Student: A tryptophan on a strand stands out at this site: a broad, mostly nonpolar surface that can also hydrogen-bond. It belongs to a lipocalin/cytosolic fatty-acid binding domain-containing protein from Rhodobacterales, and the binder is a nanobody.
Target sequence: MLKRALLILPLLAACAAPPGPSLRDAAAPISSNAAFDAGRFADVWHVVATYGSEARCGPLAETWVVTGPRRYQVTGTGCGPNGARAFATEARVTGPGRIARTGLAGPEEFWVLWVDADYRIAVIGTPSGRFARVLSRSPGARGDLMQAARDVLRFNGYDPAGLIPI
Starting binder: QVQLQESGGGLVQAGGSLRLSCAASAALSPGNAVGWYRQAPGKERAAAAAAVGDDDTLAADSVKGRFTISRDNAKNTVYLQMNSLKPEDTAVYYCAADRRGSGPLAYWGQGTQVTVSS

Folding the sequences together gives this model.
Amino acid sequence: MLKRALLILPLLAACAAPPGPSLRDAAAPISSNAAFDAGRFADVWHVVATYGSEARCGPLAETWVVTGPRRYQVTGTGCGPNGARAFATEARVTGPGRIARTGLAGPEEFWVLWVDADYRIAVIGTPSGRFARVLSRSPGARGDLMQAARDVLRFNGYDPAGLIPI
Amino acid sequence: QVQLQESGGGLVQAGGSLRLSCAASAALSPGNAVGWYRQAPGKERAAAAAAVGDDDTLAADSVKGRFTISRDNAKNTVYLQMNSLKPEDTAVYYCAADRRGSGPLAYWGQGTQVTVSS
Repeated sequence: MLKRALLILPLLAACAAPPGPSLRDAAAPISSNAAFDAGRFADVWHVVATYGSEARCGPLAETWVVTGPRRYQVTGTGCGPNGARAFATEARVTGPGRIARTGLAGPEEFWVLWVDADYRIAVIGTPSGRFARVLSRSPGARGDLMQAARDVLRFNGYDPAGLIPI
Repeated sequence: QVQLQESGGGLVQAGGSLRLSCAASAALSPGNAVGWYRQAPGKERAAAAAAVGDDDTLAADSVKGRFTISRDNAKNTVYLQMNSLKPEDTAVYYCAADRRGSGPLAYWGQGTQVTVSS
């Protein structure tokens, strides 16, 4: 049985695009990491797995530099419509493990769903289900940390079988 | 194949506590995800709490701070400690585990009813 995405034209936010198909069960709850430490989250992150068309861009990396209270400058390579491209954005912490930034495909509610105790791996999702990513300090990740990441995604309503290592 | 059996449900007054148990018929492999899901009347089944990573846990926002999952590997048992229970916690609670590696949740218990009276 196919779930059909409802396309909604956002009349109140002139800059917002209609939501794409959700990668997560919209009825499932989603939670961000209440113990998130913004300082420890800084520095280099590699995107080592992702969902959907972002996987076509291959390995990506970004660097998070703290620029003020609850603020970062993020630079790196992202996945745009024509492949991997350089990007730069401000990122603002809006709540525990909740970050607003602008990616190459528009605004992102960048939620840190989980990060391991040593901040070696992080799982990123969003309430709309438009994306999910696994971030690692290294270009690859240990199998046990990738397994934990899939468990986090499942808990938050994503199908872990859709996660594509890059 | 692994069978999961929940126990410890029942009727409790709001503000009370319950501990649910989930006994597995065989030891789960290292890395098997284990979690508690619940289905309230008229709602879809939703994740409540899960074990993840080395010693970390997840909890839905609605139960965060009140529910704690733990494992006793020697007994092949997973627990859900539920404190400060509210009427909206009334649901059938299911224990679930994946087969091996982070695949679909292949093993589900029969469920145990928790009813919280106001």
What surrounds that tryptophan?

Tutor: It is Trp114 of the target, counting straight along each chain, as we do for the nanobody too. The binder's Val52, Asp56 and Leu58 touch it, and target residues Val152 and Phe155 extend the nonpolar patch. Nearby, the binder's Asp61 pairs with Arg98, and its Asp98 pairs with Arg154 while sitting close to the like-charged Asp151. All of this, structures and outcomes alike, is estimated by computer from predicted interfaces; none of it has been measured.

Student: The starting design is our first reference. Take D54Y, in CDR2, where Asp54 has no steady contact with the target. Is binding tightened or loosened?

Tutor: Loosened, and by a lot, according to the prediction. The model no longer settles on a placement, so there are no new contacts to read. Tyr54 may simply be too bulky here, though the substitution also removes a charge. The reference stays.

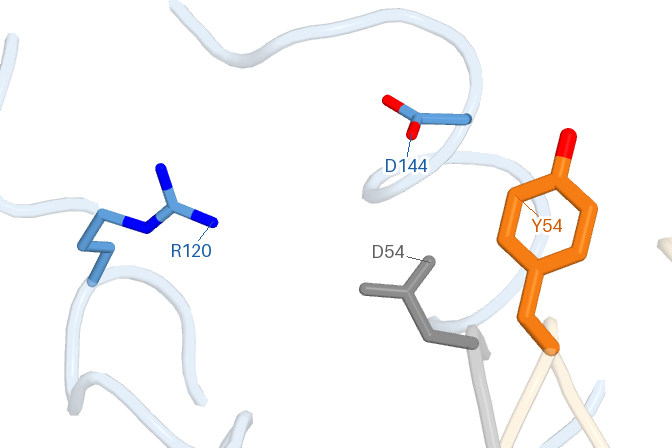
Close-up of D54Y, with the old side chain in gray, the new one in orange and target residues Arg120 and Asp144 in blue. Here and below, any dashes link polar atoms that lie close in one sampled model; the text counts only contacts that most of the models share.

Student: At the same position, how does D54F fare against the reference?

Tutor: Much worse, in the prediction. Again no dependable pose emerges. Phe54 lacks tyrosine's hydroxyl, so that group is unlikely to be the problem; bulk or the lost charge remain possible reasons. The reference is unchanged.

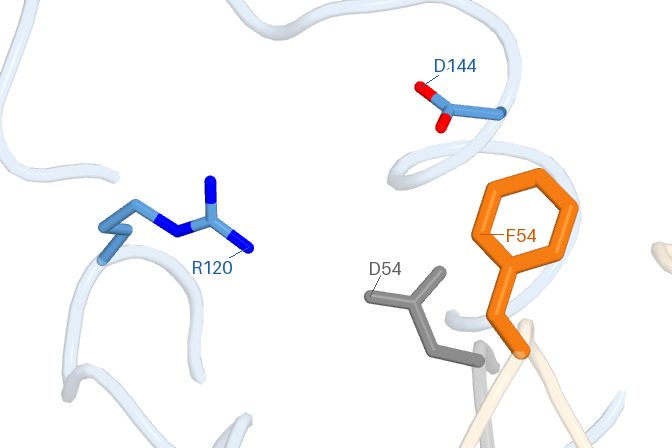
Close-up of D54F, with target residues Arg120 and Asp144.

Student: Next come three CDR2 substitutions together: A50G, L58F and A59F. Ala50 packs against Phe155, Leu58 against Trp114, Val152 and Phe155, and Ala59 lightly touches Ser31 and Phe155. What happens to predicted affinity?

Tutor: Predicted affinity falls sharply, and the new contacts can't be read with confidence. Two added phenylalanines might overcrowd the patch, but the three changes can't be separated. We keep the reference.

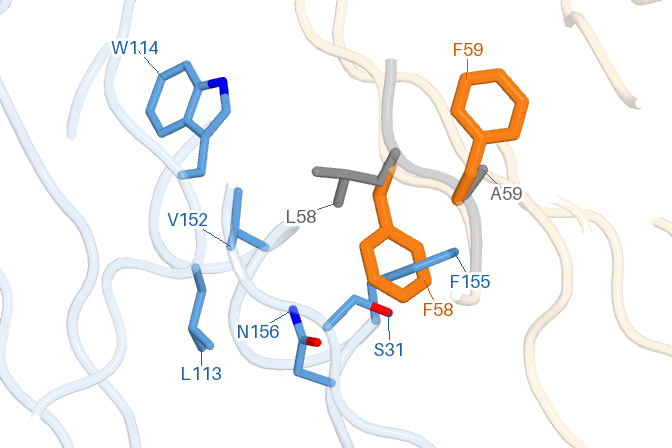
Close-up of L58F and A59F laid onto the earlier design's pose, with target residues including Trp114, Val152 and Phe155.

Student: Suppose A50L, G101N and S102Q were introduced. Ala50 packs on Phe155, Gly101 only brushes Gln147, and Ser102, also in CDR3, has no steady contact.

Tutor: Binding would probably weaken greatly. The modelled interface is too uncertain to show what the new residues do. All three side chains grow, so crowding is a plausible reason, with no way to say where. The reference stands.

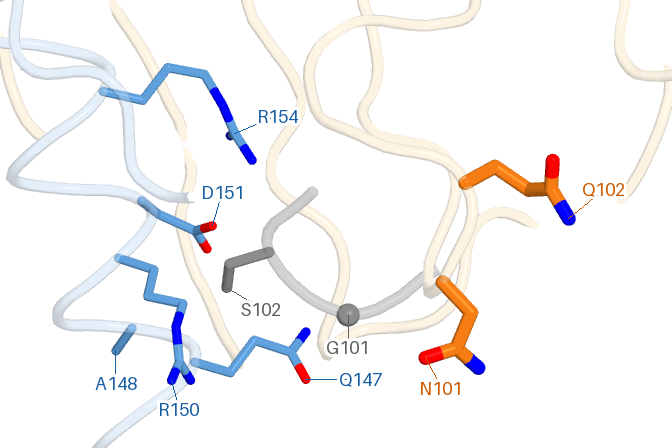
Close-up of G101N and S102Q laid onto the earlier design's pose, with target residues including Gln147, Asp151 and Arg154.

Student: What is the expected outcome of G31D? Gly31, in CDR1, makes a backbone hydrogen bond to Gln147.

Tutor: Probably much diminished binding. That hydrogen bond can't be confirmed in the variant, whose pose is unreliable. Asp31 adds negative charge in a region that already holds the target's Asp151, which may be unfavorable. The substitution is dropped.

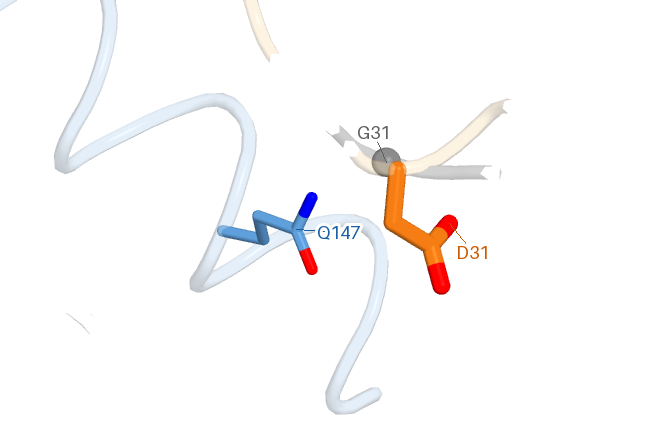
Close-up of G31D laid onto the earlier design's pose, with target residue Gln147.

Student: Now D56S, in CDR2. Asp56 hydrogen-bonds to Trp114. Does the binder bind better with serine?

Tutor: Yes, better, by prediction. Ser56 keeps a hydrogen bond to Trp114 and also packs against it. Lys64 gains a hydrogen bond to Ser31, while Val52 shifts from Trp114, Ala148 and Val152 to Asp151. A small, neutral side chain probably suits the aromatic surface better than a charged one. D56S joins the reference.

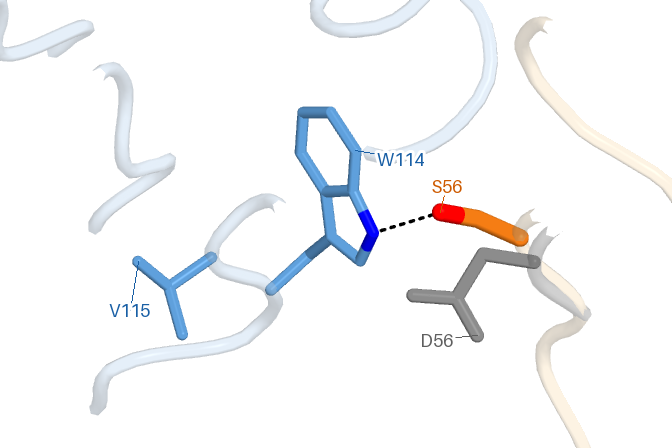
Close-up of D56S, with target residues Trp114 and Val115.

Student: On that new reference, consider N32S, G103S and L105M. Asn32 has no steady contact, Gly103 makes a backbone hydrogen bond to Arg154, and Leu105 packs on Arg154. Tighter or looser?

Tutor: Looser, by a wide margin, in the prediction. No trustworthy arrangement is found, and the old contacts don't reveal which substitution is responsible. The reference keeps only D56S.

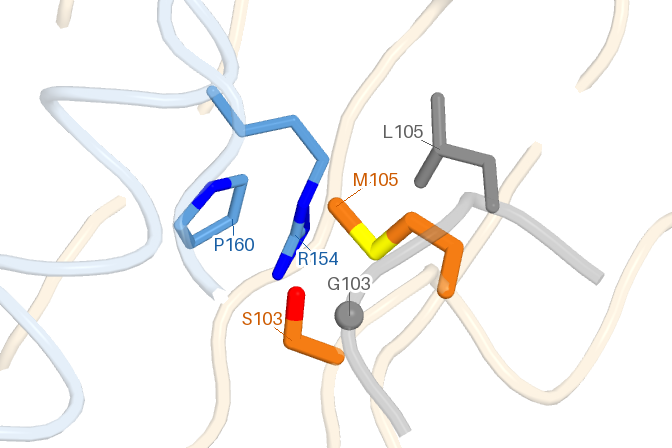
Close-up of G103S and L105M, with target residues Arg154 and Pro160.

Student: Then N32S alone, at that same contact-free Asn32: how does it compare with the reference?

Tutor: It is predicted to fare far worse. So on this reference N32S is damaging by itself, yet the contacts don't explain why, since Asn32 had none to lose and Ser32 can't be placed reliably. It isn't kept.

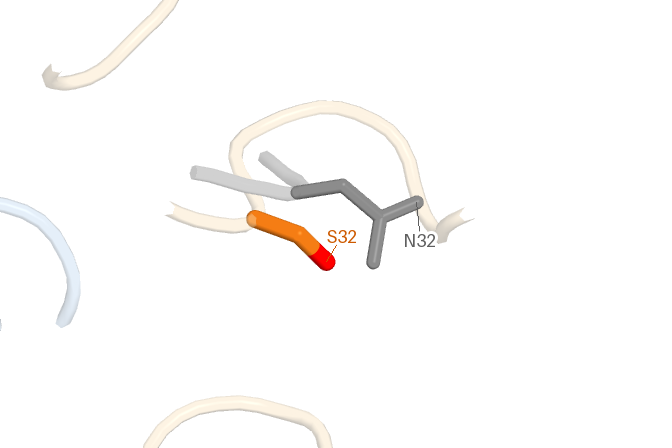
Close-up of N32S, with no target residue near enough to be drawn.

Student: Describe the change in affinity from V52L. Val52 now packs on Asp151.

Tutor: Predicted affinity falls steeply. Leucine is only slightly larger and equally nonpolar, so the chemistry offers no clear reason, and the variant's contacts are too uncertain to help. Val52 stays.

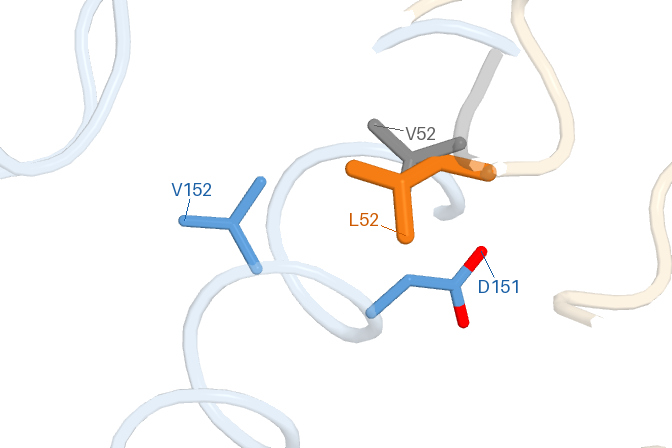
Close-up of V52L laid onto the earlier design's pose, with target residues Asp151 and Val152.

Student: Suppose R100P and L105M went into CDR3 together. Arg100 has no steady contact; Leu105 packs on Arg154.

Tutor: Binding would probably weaken a great deal. The model can't place the pair confidently, and nothing here separates the proline from the methionine. Both are left out.

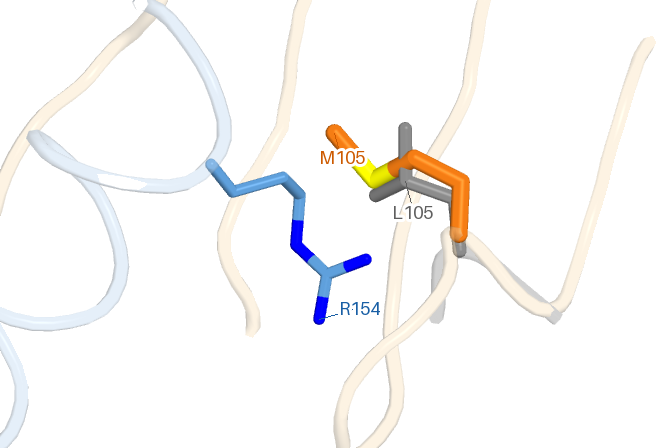
Close-up of L105M, from the variant that also carries R100P, with target residue Arg154.

Student: What is expected of A33M, D98A and G103S? Ala33 packs on Asp151, Asp98 pairs with Arg154 but lies near Asp151, and Gly103 makes its backbone hydrogen bond to Arg154.

Tutor: Probably improved binding. Met33 packs on both Asp151 and Phe155, Ala98 merely grazes Arg154, and Ser103 keeps the backbone hydrogen bond. Easing the repulsion between Asp98 and Asp151 may outweigh the lost salt bridge, but the gain belongs to the trio. All three join D56S in the reference.

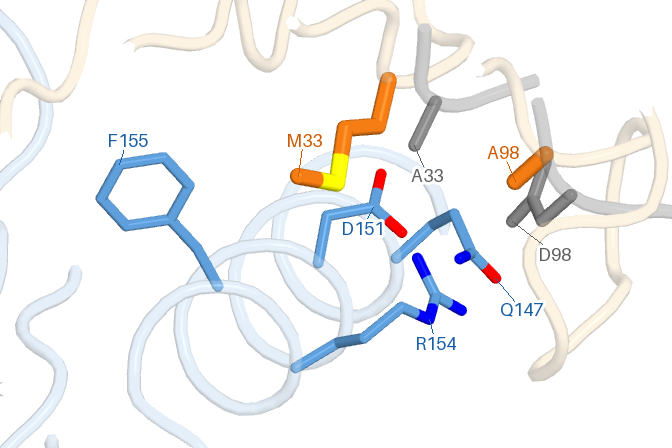
Close-up of A33M and D98A, with target residues Gln147, Asp151, Arg154 and Phe155.

Student: On this reference, N32S, R100P and L105M come together. Asn32 and Arg100 still lack steady contacts, and Leu105 packs on Arg154. Is binding better?

Tutor: Yes, better, in the prediction. Ser32 lightly touches Asp151, Pro100 lightly touches Gln147, and Met105 has a weaker hold on Arg154. Met33 gains a backbone hydrogen bond to Asp151. N32S alone and the R100P/L105M pair both lost earlier, so their effect seems to depend on their company. All three are carried forward.

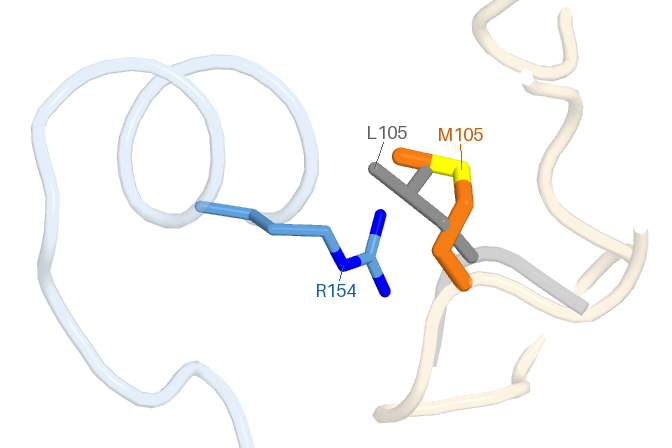
Close-up of L105M, from the variant that also carries N32S and R100P, with target residue Arg154.

Student: V52L returns, now with A106E. Val52 lightly touches Trp114, Asp151 and Val152; Ala106 has no steady contact. Tightened or loosened?

Tutor: Loosened considerably, the model suggests. Yet Leu52 packs on Trp114, Ala148 and Asp151, Pro100 packs on Gln147, and Ser103 hydrogen-bonds to Asp159. Against that, Met33 loses its backbone hydrogen bond to Asp151 and Lys64 its bond to Ser31. Glu106 touches nothing steadily. These contacts don't account for so large a drop. The reference stays.

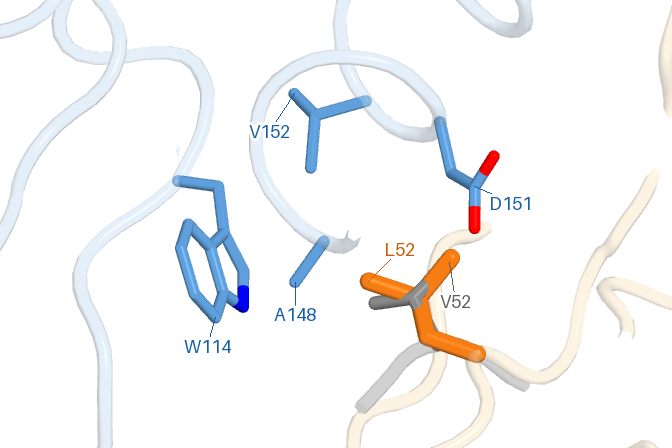
Close-up of V52L, with target residues Trp114, Ala148, Asp151 and Val152.

Student: How would S32K, D55W and A59Q fare against the reference? Ser32 grazes Asp151, Asp55 has no steady contact, and Ala59 makes a backbone hydrogen bond to Ser31.

Tutor: Much worse, by prediction. Lys32 only skims Gln147 and Asp151, Trp55 finds no steady partner, and Gln59 keeps the backbone bond. Asp61 gains a backbone hydrogen bond to Ser31 as Lys64 loses its own. Such small shifts don't explain the result, and all three substitutions are discarded.

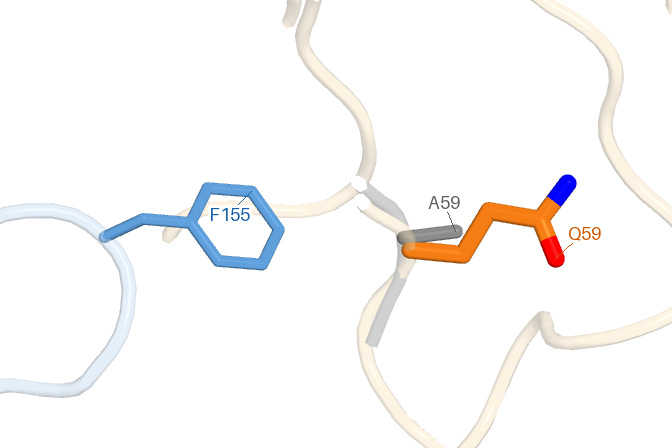
Close-up of A59Q, with target residue Phe155.

Student: What would G53R and L58R do to affinity? Gly53 barely meets Ala148; Leu58 packs on Trp114, Val152 and Phe155.

Tutor: Predicted affinity drops heavily, with no dependable pose. Arg58 would put a charge where a nonpolar side chain had been resting on nonpolar neighbors, a likely reason, though G53R may contribute. Neither is kept.

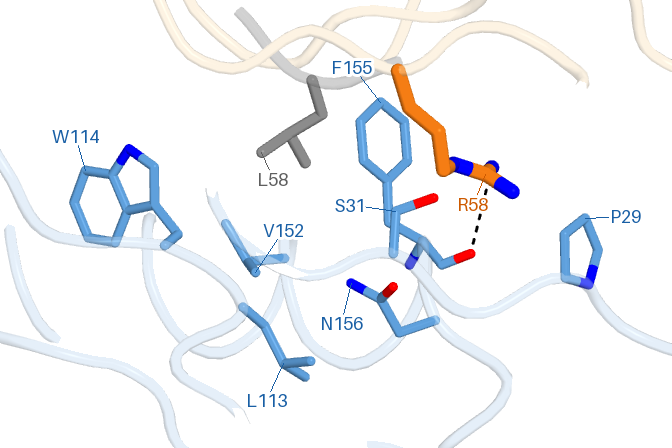
Close-up of L58R, with target residues including Trp114, Val152 and Phe155.

Student: Suppose G31F and V52L were introduced together. Gly31 lightly touches Asp151, and Val52 lightly touches Trp114, Asp151 and Val152.

Tutor: Binding would likely improve. Leu52 packs on Trp114, and Ser32 now packs on Gln147 and hydrogen-bonds to Asp151, while Met33 loses its backbone bond there. Phe31 itself has no steady contact. Leucine's firmer nonpolar packing may help, but V52L lost in both earlier settings, so the credit stays with the pair. Both enter the reference.

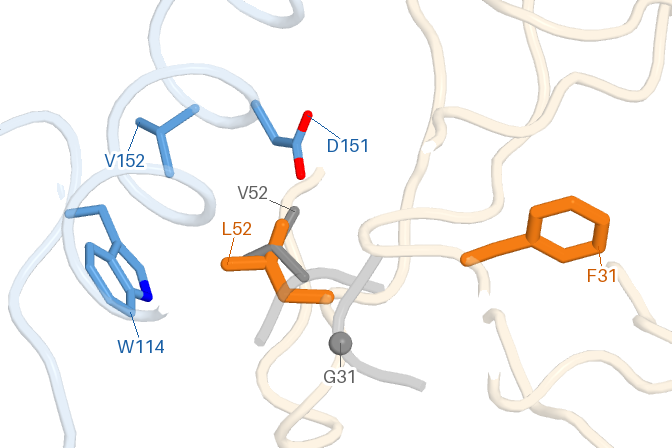
Close-up of G31F and V52L, with target residues Trp114, Asp151 and Val152.

Student: Which design is best overall, then?

Tutor: This last one, predicted to bind far better than the start. It carries G31F, N32S, A33M, V52L, D56S, D98A, R100P, G103S and L105M.
Final binder: QVQLQESGGGLVQAGGSLRLSCAASAALSPFSMVGWYRQAPGKERAAAAAALGDDSTLAADSVKGRFTISRDNAKNTVYLQMNSLKPEDTAVYYCAAARPGSSPMAYWGQGTQVTVSS

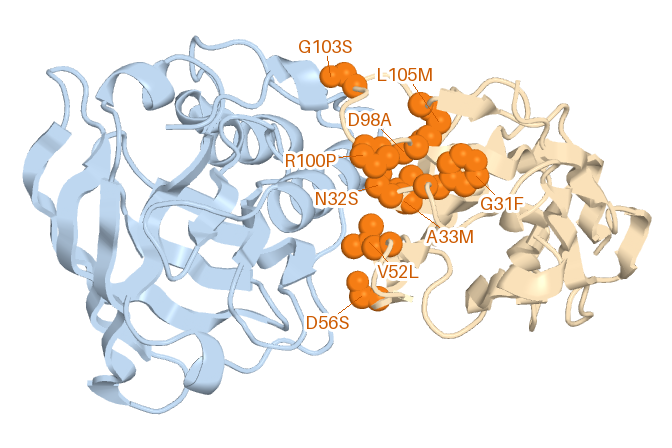
The whole final complex, with the target in pale blue, the binder in pale orange and the side chains that differ from the start as orange spheres.

Student: So what does this target want from a binder?

Tutor: The predictions favor a nonpolar core: Ala47, Ala50, Leu52 and Leu58 against Trp114, Val152 and Phe155. Avoid charge at position 58, and be wary of enlarging 50 or 58, although those losses came in groups. Position 56 wants something small, neutral and polar; D56S is the one gain isolated to a single substitution.

Near Asp151, avoid adding negative charge at position 31. Met33 and a neutral residue at 98 belong to a winning set, without individual proof. Ser32 and Leu52 depend on their surroundings: each lost alone on an earlier reference and won in later company.

At the edge, Asp61 pairs with Arg98 and bonds to Ser31, while Lys64 reaches Ser31 and Ser32; neither was varied, so keeping them is the cautious choice. In CDR3, the backbone at 101 to 103 holds Gln147 and Arg154, so its shape probably matters as much as its side chains. Finally, keep large aromatics away from position 54, where both tries lost heavily.